Q: What is the target?

A: It is bL21, a protein of the large ribosomal subunit, from Eubacteriales.

Q: Here is its sequence: MYAVLKTGGKQYRVQEGDVIYVEKLDAEVDSTVELEEVLAVGTDAGIKVGAPVVAGAKVVAKVAAQGKAKKVIVFKYKAKKDYRRKNGHRQPYTKLVIEKIEA

And here is the starting minibinder, 70 residues long: SGADALRRRRNRRYIRMMRRELDRFLRENPSPKKRAFARKDFKVFVRAMRGGQDAEEVYLIALWHLEELQ

The two are predicted to dock like this:
Amino acid sequence: MYAVLKTGGKQYRVQEGDVIYVEKLDAEVDSTVELEEVLAVGTDAGIKVGAPVVAGAKVVAKVAAQGKAKKVIVFKYKAKKDYRRKNGHRQPYTKLVIEKIEA
Amino acid sequence: SGADALRRRRNRRYIRMMRRELDRFLRENPSPKKRAFARKDFKVFVRAMRGGQDAEEVYLIALWHLEELQ
């Protein structure tokens, strides 16, 4: 069984036990979150696809970490000679361990 | 309306793209059972687009689903 969930504007295909890195969620490390924006659930019997979400489905995940990834933005235009911030800003993320797919 | 027409045109484009991926899967996959599932599930994907899920999102789900069936 797998689920396709959407969080932070991105899709993630997950199975129980998977580790994913998502756009930051406001949750404490070691807490449990329920992700209800489930776009599809796949089983041996077939696939359910939402229009737009699969009703009654959720993904239960544990928050394993909160962190930031390095992001480099470099704007060097030959015609303009302007540049913008290129280092020092890190994209926040939440590390999740998928515990249960309820569908 | 014009928004509805645009949505339907975008849906048709992604349905054609999904059809090409399905046809490739059917040519390359030796399992009659997996081929039958892929054909059945294609109808589910089309219905989801028509029911309001974004066509590009459904297309990505279809690609992952075909990969999972291999």

Where do they meet?

A: The binder's second and third helices and the loop between them lie against target strands and loops. The site includes the target's nonpolar Val4, Leu39, Ala40, Ile47 and Val49, along with Tyr2, Gln11 and Arg13. All structures and binding changes here are computed predictions, not measurements.

Q: Is it correct to say that the E57T candidate outperforms the starting design?

A: Correct; it is predicted to bind far better and becomes the incumbent, the design that further substitutions build on. In helix 3, Glu57 forms a salt bridge with target Lys6 and contacts Gln11, whereas Thr57 only grazes Leu39. Elsewhere, binder Lys40 gains a hydrogen bond to the backbone of target Ala45, while binder Val44 and Gln53 pack against Ile47 and Ala51, respectively. The shorter side chain may let the binder settle more closely.

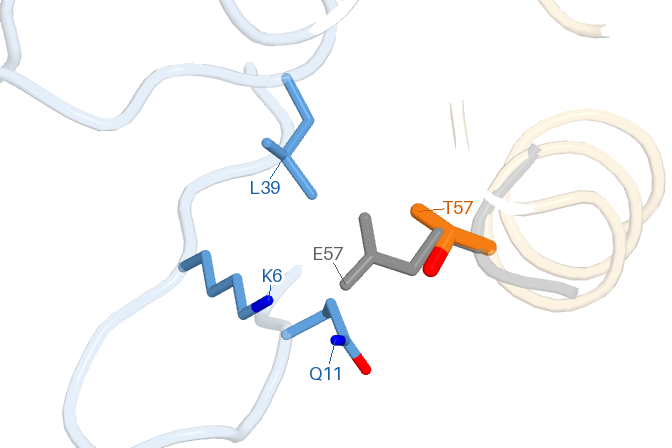
E57T beside target Lys6, Gln11 and Leu39, with the old side chain gray, the new one orange and target residues blue. Only one of the repeated predictions is pictured each time, with dashes for its possible hydrogen bonds; only those that persist from model to model count as bonds in the text.

Q: Does L60H strengthen binding?

A: No, predicted binding gets weaker. Leu60, in helix 3, brushes target Gln11, while histidine finds no lasting contact. Leucine's light touch, or its stronger preference for helices, may matter.

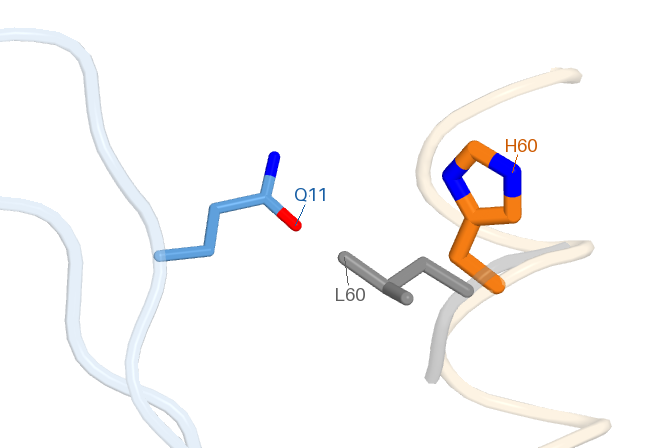
L60H beside target Gln11.

Q: True or false: the I61Q candidate binds less tightly than the incumbent.

A: True, it is predicted to bind far less tightly. Ile61, in helix 3, rests against target Val4 and Ala40, and with glutamine the binder cannot be placed reliably. Burying a polar amide on this nonpolar patch is probably costly.

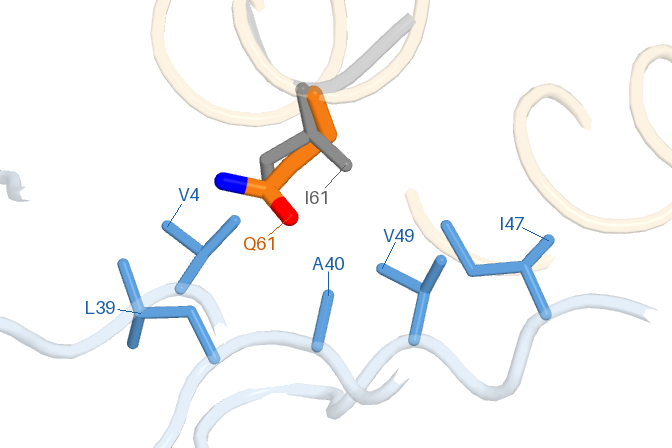
I61Q laid onto the earlier design's pose, with target Val4, Leu39, Ala40, Ile47 and Val49.

Q: What is your best estimate: does L60A strengthen, weaken or preserve binding?

A: It weakens binding, by this prediction. Alanine loses leucine's glancing contact with target Gln11. Since alanine suits helices well, the cause is more plausibly its short reach.

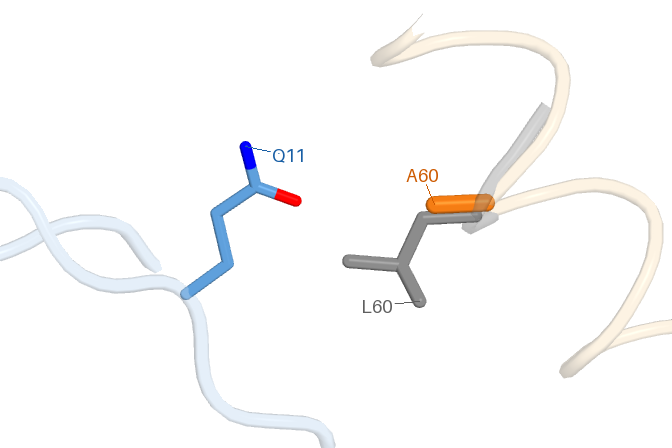
L60A beside target Gln11.

Q: Is it correct that E68Y outperforms the incumbent?

A: Correct; modelled binding is far stronger, and this candidate becomes the incumbent. Glu68, in helix 3, contacts target Tyr2 and forms a salt bridge with Arg13. Tyr68 gives up that bridge but packs against Tyr2, Thr43 and Asp44 and hydrogen-bonds to the backbone of Met1. Binder Phe37 also gains packing against target Asp44 and Ala45, as does binder His65 against Tyr2. A broad ring with a polar tip seems well suited here.

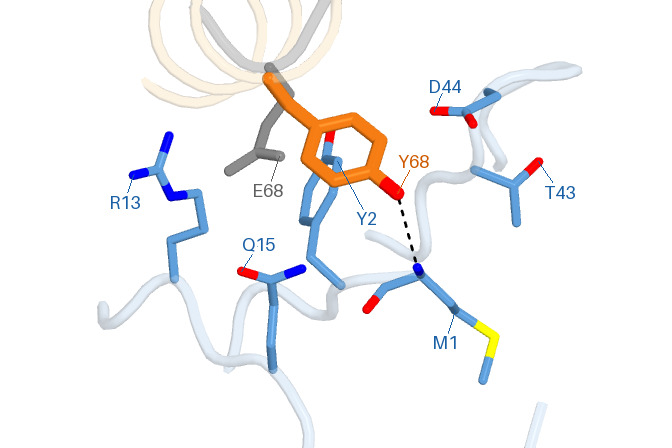
E68Y among target Met1, Tyr2, Arg13, Gln15, Thr43 and Asp44.

Q: Does W64F strengthen binding?

A: No, binding is expected to weaken. Trp64, in helix 3, spans target Val4, Gln11, Tyr12 and Arg13. Phenylalanine keeps Val4 and Arg13, including a backbone hydrogen bond to the latter, but loses Gln11 and Tyr12. Although binder Ile61 gains contact with target Leu39, the smaller ring apparently covers too little of the strand.

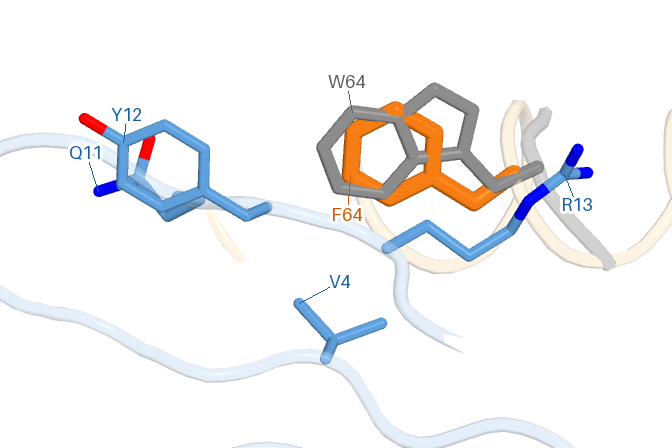
W64F with target Val4, Gln11, Tyr12 and Arg13.

Q: True or false: I61L loosens binding relative to the incumbent.

A: True, as modelled. Leucine retains target Val4 and Ala40 and adds Leu39, but binder Trp64 loses target Tyr12. Both side chains are nonpolar and equal in size, so isoleucine's branching may fit better.

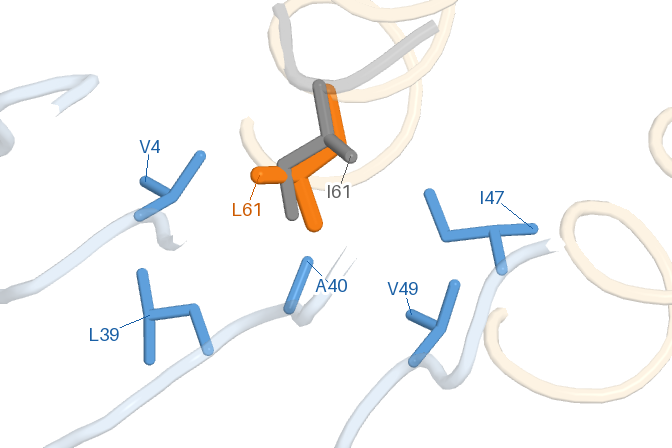
I61L with target Val4, Leu39, Ala40, Ile47 and Val49.

Q: Would you expect E67F to strengthen, weaken or preserve binding?

A: The prediction is that it weakens binding. Glu67, in helix 3, forms a salt bridge with target Arg13, which phenylalanine merely skims. Binder Trp64 also loses its packing against target Gln11 and Tyr12 and its backbone hydrogen bond to Arg13. A new hydrogen bond from binder Asp41 to the backbone of target Ile47 apparently cannot compensate.

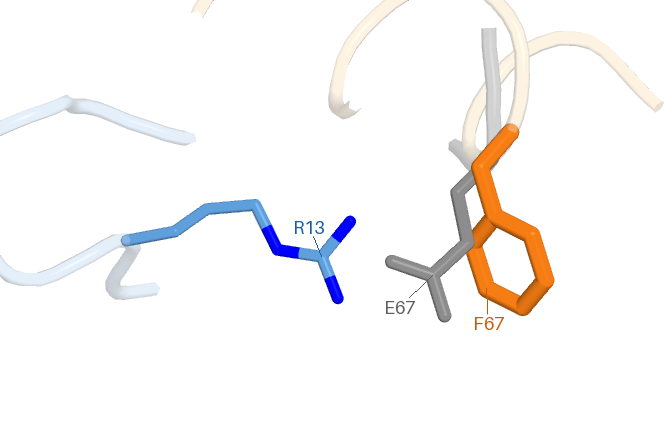
E67F beside target Arg13.

Q: Is it fair to say that E67S outperforms the incumbent?

A: No; it is predicted to underperform. Serine hardly reaches target Arg13, and the salt bridge disappears with no other contact changing. That points to the charge pair itself as valuable.

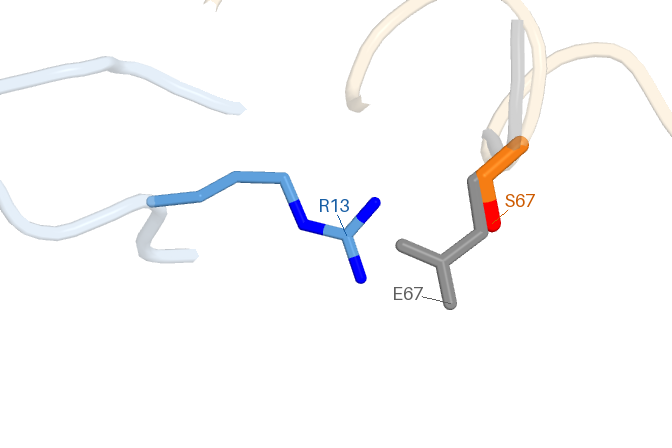
E67S beside target Arg13.

Q: Does T57Q strengthen binding?

A: No, computed binding gets much weaker. Thr57 only brushes target Gln11 and Leu39; glutamine packs against both, while binder Trp64 loses target Tyr12. Glutamine and the original glutamate both fare poorly, suggesting that length matters more than charge here.

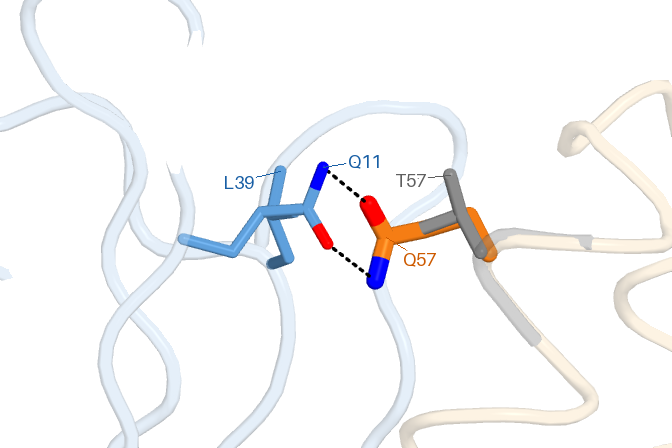
T57Q with target Gln11 and Leu39.

Q: True or false: the F37Q candidate binds less tightly than the incumbent.

A: False; it is predicted to bind more tightly and takes over as incumbent. Phe37, in helix 2, lies against the target's loop residues Asp44 and Ala45. Glutamine keeps both contacts and adds a hydrogen bond to the Ala45 backbone, while binder Ile61 picks up target Leu39. The amide probably helps by pairing with backbone atoms as phenylalanine cannot.

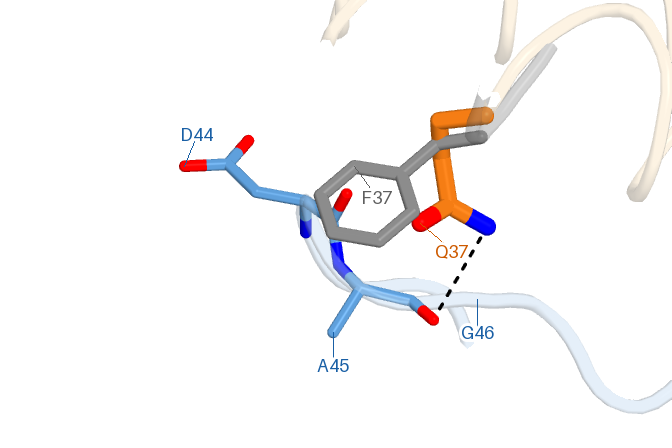
F37Q with target Asp44, Ala45 and Gly46.

Q: By your best estimate, does E67Y strengthen, weaken or preserve binding?

A: It weakens predicted binding. Tyrosine gives up the salt bridge to target Arg13 and finds no stable partner. Contacts shift elsewhere: binder Thr57 gains a hydrogen bond to target Gln11, for instance, while binder Leu60 loses Gln11 and Trp64 loses Tyr12. The missing charge is again the likely cause.

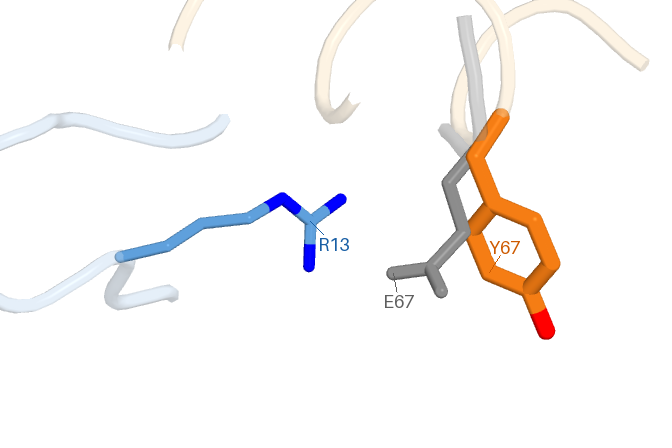
E67Y beside target Arg13.

Q: Is it correct that D41G outperforms the incumbent?

A: Incorrect; it underperforms in the predictions. Asp41, in helix 2, rests on target Ile47, which glycine scarcely touches. Binder Gln37 and Val44 gain contacts, but binder Ile61 loses target Leu39 and Leu69 loses target Asp44. Besides removing packing, glycine may destabilize the helix.

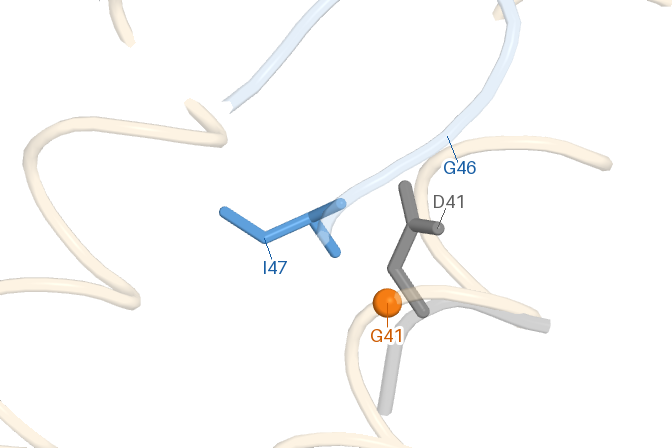
D41G with target Gly46 and Ile47.

Q: Does H65F strengthen binding?

A: No, predicted binding is far weaker. His65, in helix 3, hydrogen-bonds to target Tyr2 and packs against both Tyr2 and Ile47. With phenylalanine, no dependable bound arrangement emerges. Its ring cannot make that hydrogen bond, which plausibly accounts for the drop.

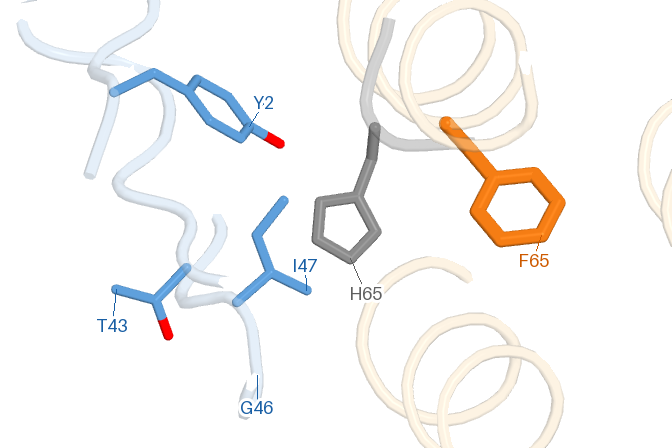
H65F laid onto the earlier design's pose, with target Tyr2, Thr43, Gly46 and Ile47.

Q: True or false: the L60Y candidate binds less tightly than the incumbent.

A: True, by prediction. In the incumbent, Leu60 packs against target Gln11. Tyrosine holds no consistent contact, and binder Trp64 loses target Tyr12. Extra bulk seems no substitute for leucine's fit.

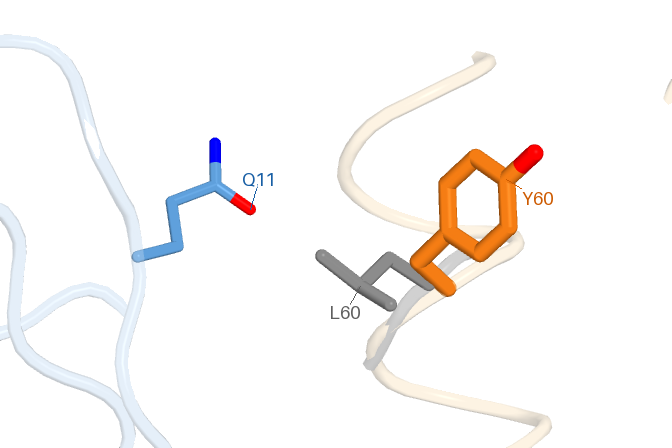
L60Y beside target Gln11.

Q: Would you estimate that E67I strengthens, weakens or preserves binding?

A: It weakens binding, as computed. Isoleucine loses the salt bridge to target Arg13 and makes no lasting contact, while binder Leu60, Ile61 and Trp64 lose target Gln11, Leu39 and Tyr12, respectively. Aromatic, small polar and aliphatic replacements all fall short, consistent with a need for negative charge.

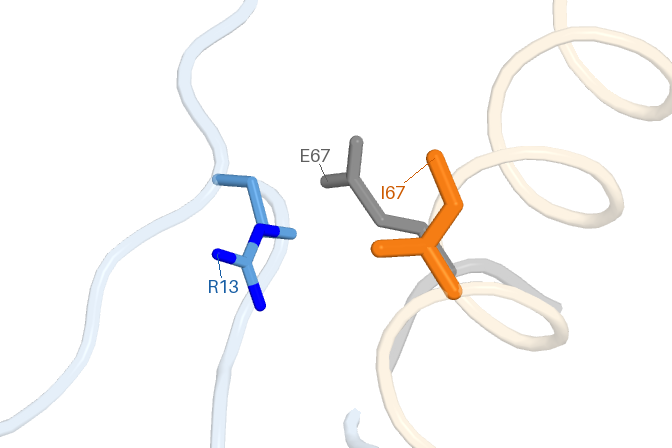
E67I beside target Arg13.

Q: Which candidate is best overall?

A: The one carrying F37Q+E57T+E68Y, which is predicted to bind far better than the start and has a confidently modelled interface. Its sequence is: SGADALRRRRNRRYIRMMRRELDRFLRENPSPKKRAQARKDFKVFVRAMRGGQDAETVYLIALWHLEYLQ

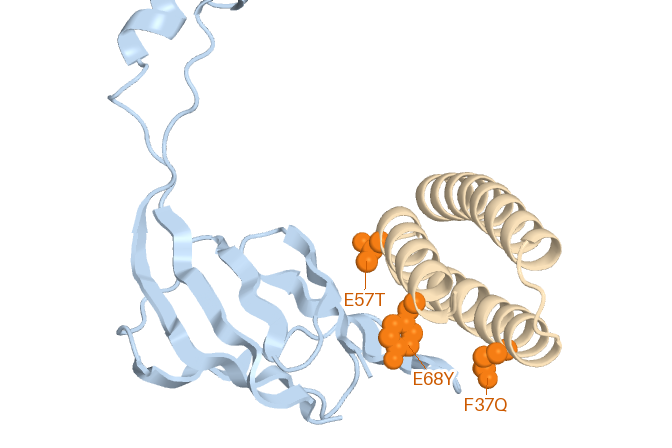
The whole final complex, with the target pale blue, the binder pale orange and the F37Q+E57T+E68Y side chains as orange spheres.

Q: What does this target want from a binder?

A: The predictions favor a nonpolar core, with binder Ile61 on target Val4, Leu39 and Ala40, and the binder's broad Trp64 ring reaching from Val4 to Gln11, Tyr12 and Arg13. Binder Asp41, Val44, Phe45 and Ala48 cover target Ile47 and Val49, though of those four only Asp41 is varied here.

Around that core, they favor specific polar partners on the binder: histidine at 65 for target Tyr2, glutamate at 67 for Arg13, tyrosine at 68 for Tyr2 and the Met1 backbone, and glutamine at 37 for the Ala45 backbone. A compact threonine suits position 57, and leucine suits 60.

They disfavor long polar side chains at 57 and, just as sharply, glutamine at 61 or phenylalanine at 65. Smaller predicted penalties come from leucine at 61, a smaller ring at 64, glycine at 41, alanine or a ring at 60, and loss of the negative charge at 67.